The starting design is an 89-residue helical minibinder, set against an HTH MerR-type domain-containing protein from Lacticaseibacillus nasuensis.

Target: MDRRFTEKLQDLDLSMGIGETSRVTGASQAQIRYWEKKGIITSFRREDGGNKRFNLNNVATIIFVQTMVEEGYTLAKAAALARQRLAQHDVIKHFIRERLQEYDETGTGVRANLGPLANDPGYDVVATIGEHVTIEKVKRAQEKG

Starting design: MPFNSELLKVFLEQLLENPEKRPIFDDPESKRLAEKALRTDDDEERFDLVLELAMRNLPFFYVLLDNFPDFAPDFIENWPKVIKRRRRR

A model of the two together, with the target as the first chain:
Amino acid sequence: MDRRFTEKLQDLDLSMGIGETSRVTGASQAQIRYWEKKGIITSFRREDGGNKRFNLNNVATIIFVQTMVEEGYTLAKAAALARQRLAQHDVIKHFIRERLQEYDETGTGVRANLGPLANDPGYDVVATIGEHVTIEKVKRAQEKG
Amino acid sequence: MPFNSELLKVFLEQLLENPEKRPIFDDPESKRLAEKALRTDDDEERFDLVLELAMRNLPFFYVLLDNFPDFAPDFIENWPKVIKRRRRR
């Protein structure tokens, strides 16, 4: 059910032009163009042409690189760290999309179903998240019985 | 602050431009939370409202996950704050 909503929303490509990108990040338009020239970010144009667009990953990368350079990193090192950060994000995103299929509110917190155990497929791993986190093995009642 | 509050604001503005085309806003409470998050001048309140919306609305959670590289770590770090706020309501 929720997976189908996620698939529809995956086609949303939220982006902004260079003016808005400059305003949001605090980076000058010249700086943004320079970083694109260096391959740190990659803009696109919509199918009908028009001005360059920057997706939210581009914008977040600009902010991250600015922060690292302000902290004393070289641009090359800041860019490498940004790429590593995006790669780590992809791993976390893959796990969440695979395992976080549902979660529900409880009276004291949230209950998250993380899906089946590989060596005991009739059971799910369920986390109850409140002030404390508990993890339980729960038999899948509707499909097994 | 893990999220840039101005980036969240732009994100919310873009989502709310065509709310009828967004299945996430078929739920009136989700729309109300998004609108409140956009209106507030308090960066922490905006962040907390966005987390509350993500917890309530799994499709919105996935939109954040897809578009914000830092969302998942920041969401996990601040989850206890969101739970405590709901208890006070």
């Amino acid at each position: 059910m929720d997976r189908r909503f996620t698939e529809k929303l995956q086609d949303l490509d939220l982006s902004m032009g260079i003016g808005e990108t400059s305003r949001v990040t605090g980076a000058s338009q010249a700086q943004i163009r320079y970083w694109e020239k260096k391959g740190i970010i990659t803009s696109f144009r919509r199918e009908d042409g028009g001005n360059k667009r920057f997706n939210l990953n581009n914008v977040a990368t600009i902010i991250f690189v600015q922060t690292m350079v302000e902290e004393g990193y070289t641009l090359a090192k800041a860019a490498a760290l940004a790429r590593q950060r995006l790669a780590q994000h992809d791993v976390i995103k893959h796990f969440i999309r695979e395992r976080l299929q549902e979660y529900d509110e409880t009276g004291t917190g949230v209950r998250a179903n993380l899906g089946p155990l590989a060596n005991d497929p009739g059971y799910d791993v369920v986390a109850t998240i409140g002030e404390h986190v508990t993890i339980e093995k729960v038999k899948r009642a509707q499909e097994k019985g | 602050m893990p999220f840039n509050s101005e980036l969240l604001k732009v994100f919310l503005e873009q989502l709310l431009e065509n709310p009828e085309k967004r299945p996430i806003f078929d739920d009136p409470e989700s729309k109300r939370l998004a609108e409140k998050a956009l209106r507030t001048d308090d960066d922490e309140e905006r962040f907390d409202l966005v987390l509350e919306l993500a917890m309530r609305n799994l499709p919105f959670f996935y939109v954040l996950l897809d578009n914000f590289p830092d969302f998942a770590p920041d969401f996990i770090e601040n989850w206890p704050k969101v739970i405590k706020r709901r208890r006070r309501r």

The binder's helix 1 lies against target Leu14, Met16, Val24, Val59 and Ile63. Helices 5 and 6 meet the target helix bearing His89, Lys93 and Ile96, and the loop after them reaches target Val110 and Ile129. All structures here, and all verdicts on binding, are computed rather than measured. Each design makes changes to the parent, the best binder sequence so far.

## Design 1: Asn4→Phe/Phe61→Arg/Ala72→Pro

In the starting binder, Asn4 rests on target Ile63, Phe61 rests on target Ile96, and Ala72 grazes target Ile92 and Ile96. The triple change is predicted to bind worse, and the model cannot place it reliably. Proline may disturb helix 6, but the three effects cannot be separated.

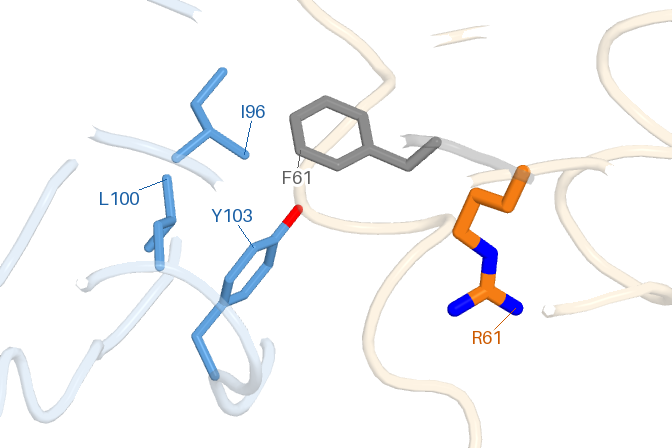
Phe61→Arg near target Ile96, Leu100 and Tyr103, with the old side chain gray, the new one orange and target residues blue. These views use one predicted model apiece and draw its polar contacts as dashes; the text follows the consensus of the predictions, so the two can differ.

## Design 2: Asn4→Phe

This change alone replaces the small amide against target Ile63 with an aromatic ring. Computed binding goes down. Again there is no trustworthy pose, so contacts offer no explanation, and the starting design remains the parent.

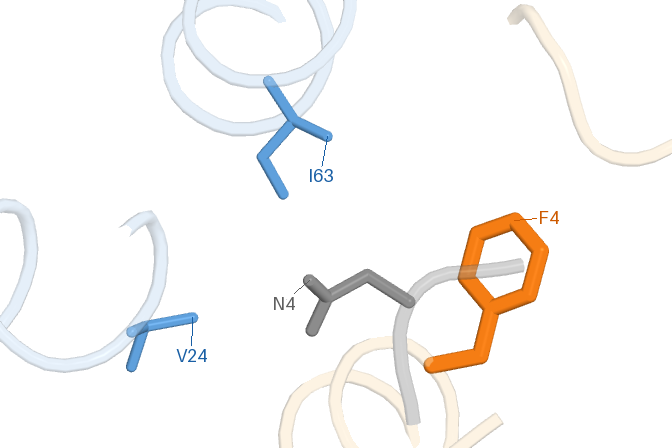
Asn4→Phe beside target Val24 and Ile63.

## Design 3: Phe3→Arg/Leu15→Met/Phe61→Arg

Binder Phe3 and Leu15 make no consistent contact with the target, while Phe61 lies on target Ile96. The design ranks better and becomes the parent.

The binder shifts, bringing Arg3 against target Ile63 and Met15 against target Leu14. Arg61 hydrogen-bonds to the backbone of target Leu100 and Gln101, a natural role for a long hydrogen-bond donor beside a loop. Engaging two idle positions may help, although credit belongs to the set.

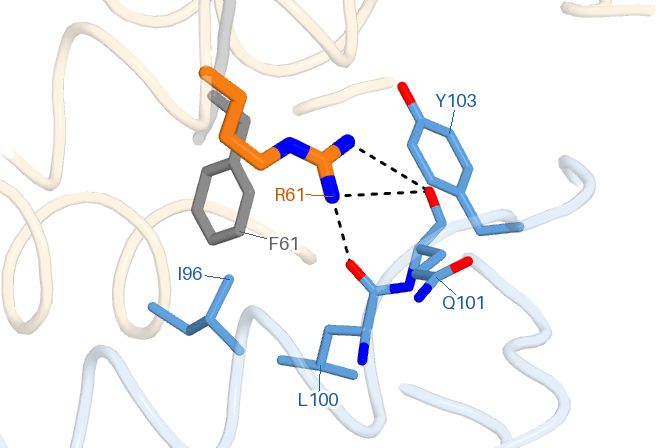
Phe61→Arg with target Ile96, Leu100, Gln101 and Tyr103.

## Design 4: Leu58→Lys

Leu58, in helix 5 of the binder, lies against target Gln101. With lysine there, the design is expected to be a stronger binder, and the change is kept. Lys58 forms a salt bridge with target Glu102. A positive charge probably suits this polar, acidic loop better than a hydrocarbon does, even though binder Arg61 loses its bond to target Gln101.

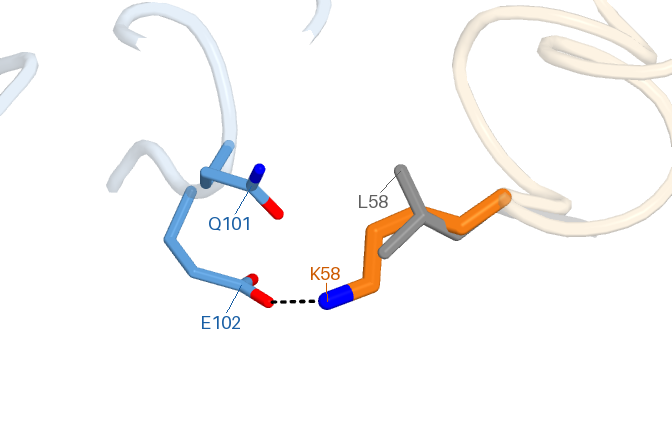
Leu58→Lys beside target Gln101 and Glu102.

## Design 5: Val63→Leu

Binder Val63 only brushes target Leu14. The leucine version ranks far worse. Leu63 merely grazes target Asp11, and binder Lys21 comes off target Leu14. These small differences do not explain so large a drop.

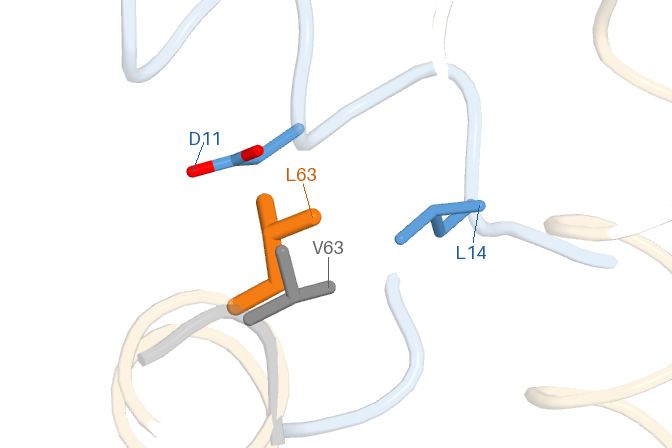
Val63→Leu near target Asp11 and Leu14.

## Design 6: Lys58→Asn

A short, neutral amide replaces the lysine paired with target Glu102. The result is predicted to bind worse. Asn58 hydrogen-bonds to the backbone of target Gln101, but the salt bridge is gone. Together with the leucine comparison, this suggests that polarity alone is insufficient and that charge or reach matters.

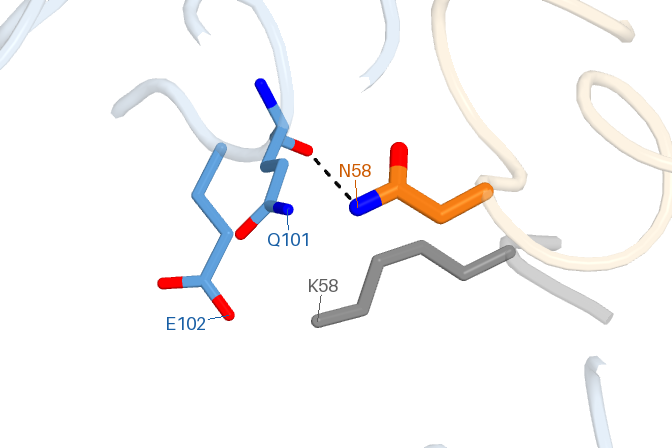
Lys58→Asn beside target Gln101 and Glu102.

## Design 7: Lys21→Leu/Lys58→Ile/Arg61→Phe

In the parent, Lys21 touches target Leu14, Lys58 pairs with target Glu102, and Arg61 bonds to the backbone of target Leu100. Making all three hydrophobic sends computed binding down.

In a shifted pose, Leu21 meets target Leu12, Ile58 meets target Glu102 and Tyr103, and Phe61 returns to target Ile96. Binder Asp70 also lets go of target His89. The new packing apparently fails to repay the lost polar interactions, though no single change can be blamed.

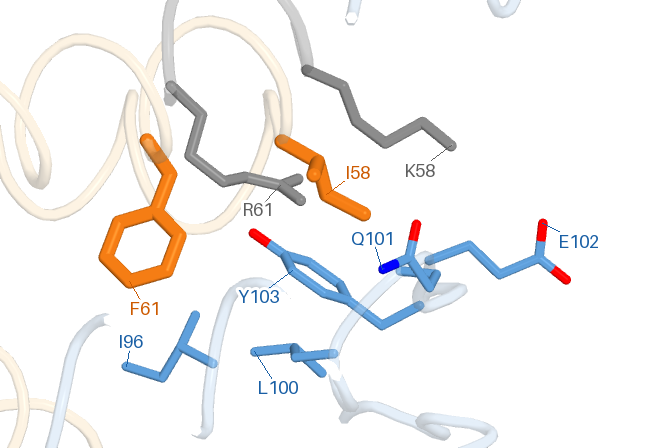
Lys58→Ile and Arg61→Phe with target Ile96, Leu100, Gln101, Glu102 and Tyr103.

## Design 8: Pro73→His

Pro73, in helix 6 of the binder, nestles against target His89 and Ile92. Histidine is expected to make a much weaker binder. His73 keeps both partners and adds target Arg85, but binder Asp70 loses its packing on target His89. Proline's compact, rigid ring may fit this spot better, however many residues the larger ring touches.

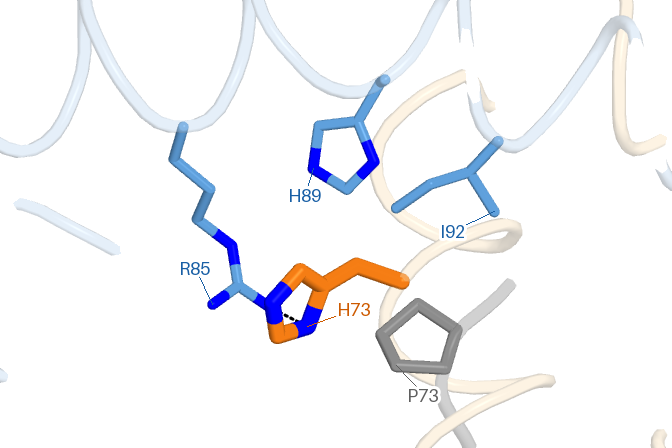
Pro73→His against target Arg85, His89 and Ile92.

## Design 9: Leu65→Val

Binder Leu65 spans target Lys93 and Ile96. Shortening it to valine makes computed binding fall sharply. Val65 reaches only Ile96, which binder Phe75 no longer touches, and binder Arg61 loses its backbone bond to target Leu100. Valine is probably too short for this patch, and its β-branching is also less favorable in a helix.

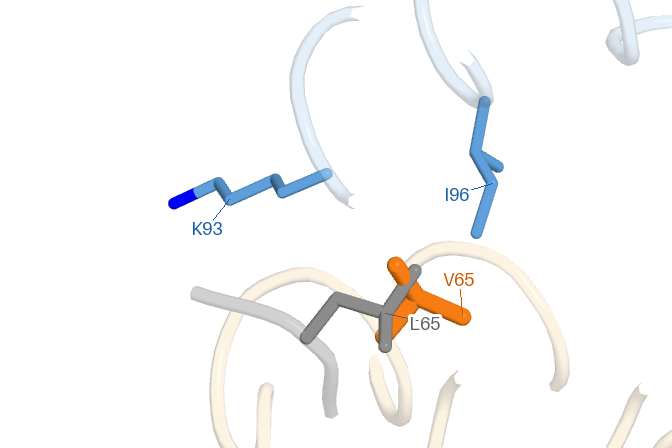
Leu65→Val against target Lys93 and Ile96.

## Design 10: Asn4→Phe

Binder Asn4 still rests on target Ile63, now in a parent carrying the changes from designs 3 and 4. This time the phenylalanine version is predicted to bind better, and it becomes the parent.

Phe4 itself hardly touches Ile63. Binder Asn67 gains a hydrogen bond from its backbone to target Asn57, while binder Arg61 loses its bond to target Leu100. The contacts do not clearly explain the gain, but the contrast with design 2 shows that a change's predicted effect can depend on the surrounding sequence.

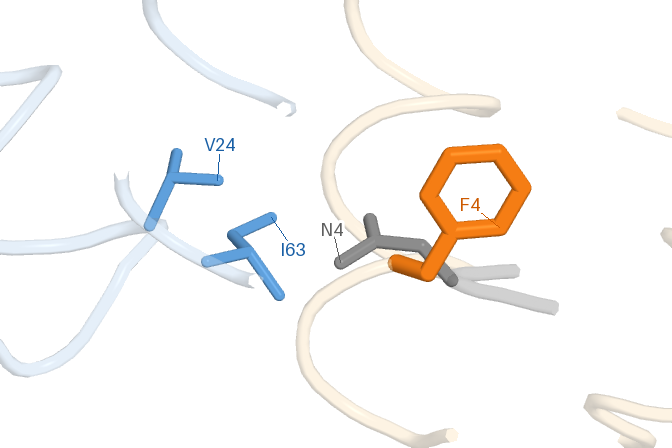
Asn4→Phe near target Val24 and Ile63.

## Design 11: Trp79→Phe

Trp79, in the binder's loop after helix 6, contacts target Leu100, Tyr103, Ala112 and Ile129. With phenylalanine, computed binding is essentially unchanged, and the parent keeps tryptophan. Phe79 settles against target Tyr103 and Val110, suggesting that this largely hydrophobic surface accepts either aromatic ring.

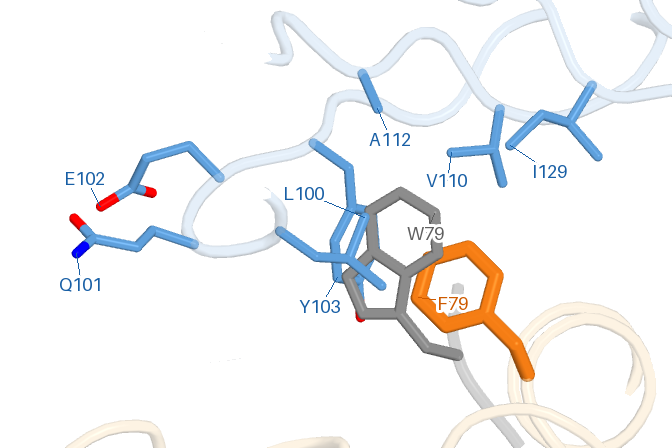
Trp79→Phe among target Leu100, Tyr103, Val110, Ala112 and Ile129.

## Design 12: Asp66→Tyr

Binder Asp66 forms a salt bridge with target Lys93. Its replacement by tyrosine ranks far worse. Tyr66 lies against target Gln10 and Arg97 and hydrogen-bonds to the latter, but the binder moves, and its Leu7 leaves target Val59, Ala60 and Ile63. Losing the charge pair and accommodating a bulky ring may both contribute.

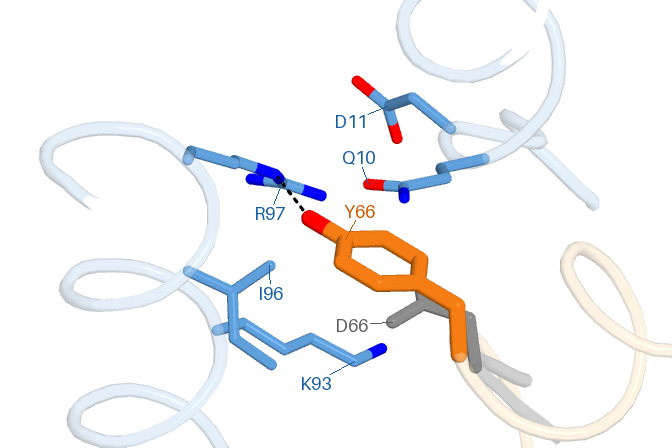
Asp66→Tyr near target Gln10, Lys93 and Arg97, with the old binder laid onto the new pose.

## Design 13: Pro69→Phe/Pro73→Lys/Ile76→Leu

These binder positions line helix 6: Pro69 touches target Leu86 and His89, Pro73 touches target His89 and Ile92, and Ile76 touches target Ile92 and Ile96. The combination is predicted to bind much worse.

Phe69 finds broad contact, including target Ala60, Phe64 and Leu86. However, Lys73 puts a positive charge near target Arg85, and Leu76 retains only target Ile92. Repulsion and the loss of both prolines are plausible causes, but neither is tested alone here.

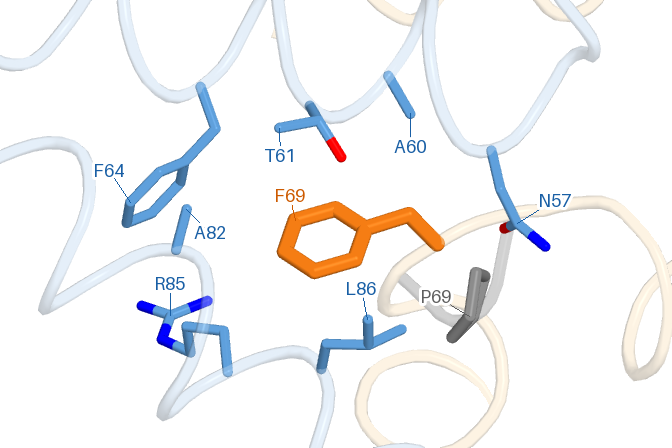
Pro69→Phe among target Asn57, Ala60, Phe64, Ala82, Arg85 and Leu86.

## Design 14: Leu7→Ile/Glu20→Asp/Asp70→Lys

Binder Leu7 covers target Val59, Ala60 and Ile63, and Glu20 sits near the like charge of target Asp13. Binder Asp70 pairs with target Arg85 and hydrogen-bonds to target His89. Computed binding drops steeply with the three changes.

Ile7 now meets target Val24 and Val59, and Asp20 grazes target Leu9. Lys70 touches target Phe64 and His89 but makes neither of the former polar bonds. The charge reversal is a likely contributor, although altered helix 1 packing could matter too.

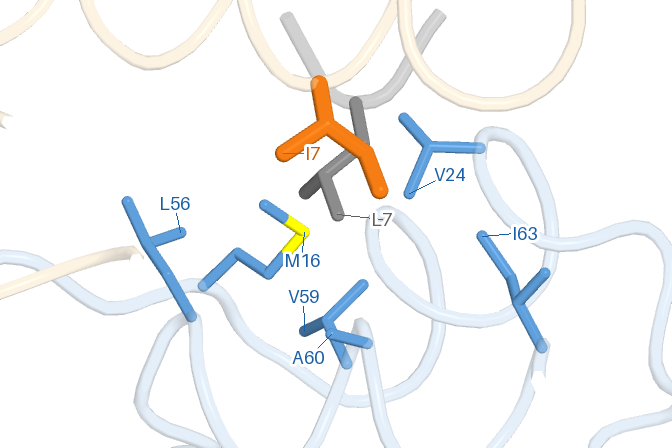
Leu7→Ile among target Met16, Val24, Leu56, Val59, Ala60 and Ile63.

## Design 15: Glu6→Asp

Binder Glu6 leans on target Val24, and aspartate keeps its charge on a shorter side chain. The design is expected to be a weaker binder. Asp6 still touches Val24, while binder Arg3 trades target Thr25 for Thr67. The contacts give no clear cause, though aspartate's lower helix propensity may play a part.

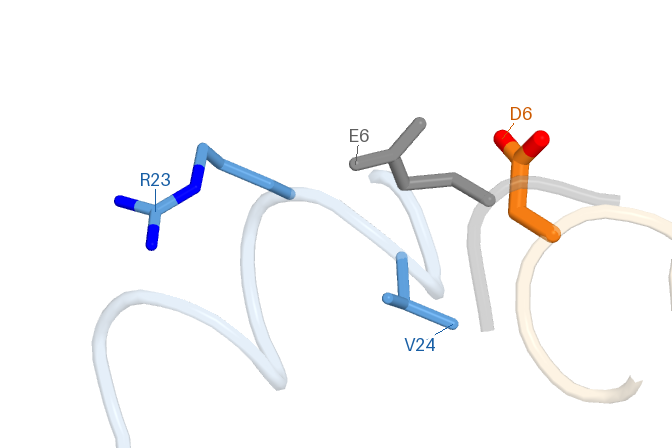
Glu6→Asp beside target Arg23 and Val24.

## Design 16: Asp70→Glu/Phe75→Pro/Val82→Ala

In the parent, Asp70 engages target Arg85 and His89, Phe75 rests on target Ile96, and Val82 has no lasting target contact. This set ranks far worse and yields no dependable pose. Proline at 75 could break helix 6 while removing an aromatic contact, but the other two changes cannot be cleared.

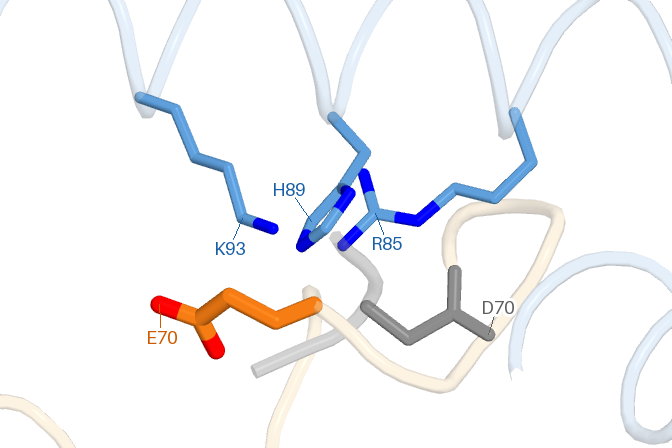
Asp70→Glu near target Arg85, His89 and Lys93.

## Design 17: Leu65→Val

In the parent carrying Phe4, Leu65 still bridges target Lys93 and Ile96. Valine is again predicted to bind worse, though less severely than in design 9. Here Val65 keeps Lys93 and misses Ile96, and binder Phe75 again loses Ile96. In both backgrounds, valine seems too short to hold both partners.

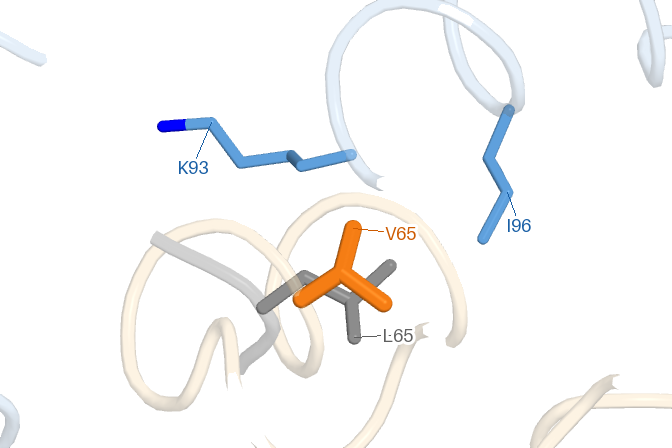
Leu65→Val beside target Lys93 and Ile96.

## What the target favors

The best overall is design 10, which carries Phe3→Arg/Asn4→Phe/Leu15→Met/Leu58→Lys/Phe61→Arg. It is predicted to bind far better than the start, with a confidently modelled interface.

Final design: MPRFSELLKVFLEQMLENPEKRPIFDDPESKRLAEKALRTDDDEERFDLVLELAMRNKPFRYVLLDNFPDFAPDFIENWPKVIKRRRRR

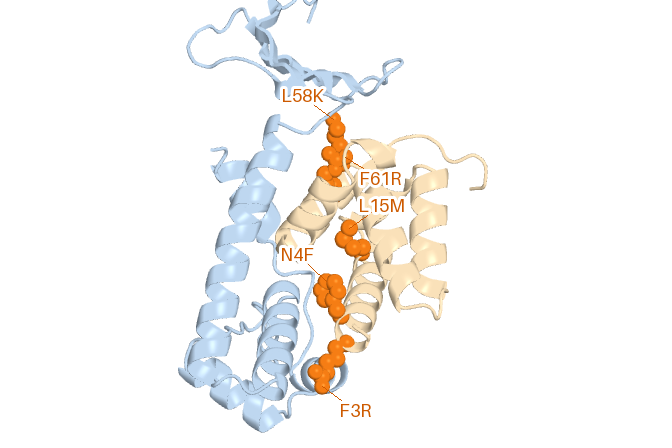
The final complex, with the target pale blue, the binder pale orange and side chains that differ from the start as orange spheres.

The predictions favor hydrophobic packing flanked by matched charges. On binder helix 1, Leu7 covers target Val59, Ala60 and Ile63, Phe11 and Met15 meet target Leu14, and Arg3 pairs with target Glu70, although none of these is tested alone. On the target helix running from Arg85 to Ile96, the predictions prefer leucine's reach at binder position 65 and proline over histidine at 73, with binder Pro69, Phe75 and Ile76 completing the packing. Binder position 79 accepts tryptophan or phenylalanine.

Among the charges, the clearest predicted preferences are binder Lys58 facing target Glu102 and binder Asp66 facing target Lys93. Binder Asp70, beside target Arg85 and His89, also looks worth keeping, though it changes only in combinations.

The predictions discourage removing these salt bridges, enlarging binder Val63, or shortening binder Glu6 or Leu65. Less certainly, they argue against new prolines within helix 6 and positive charge near target Arg85. Phenylalanine at binder position 4 is favored only in the later background, so it needs checking in any new one.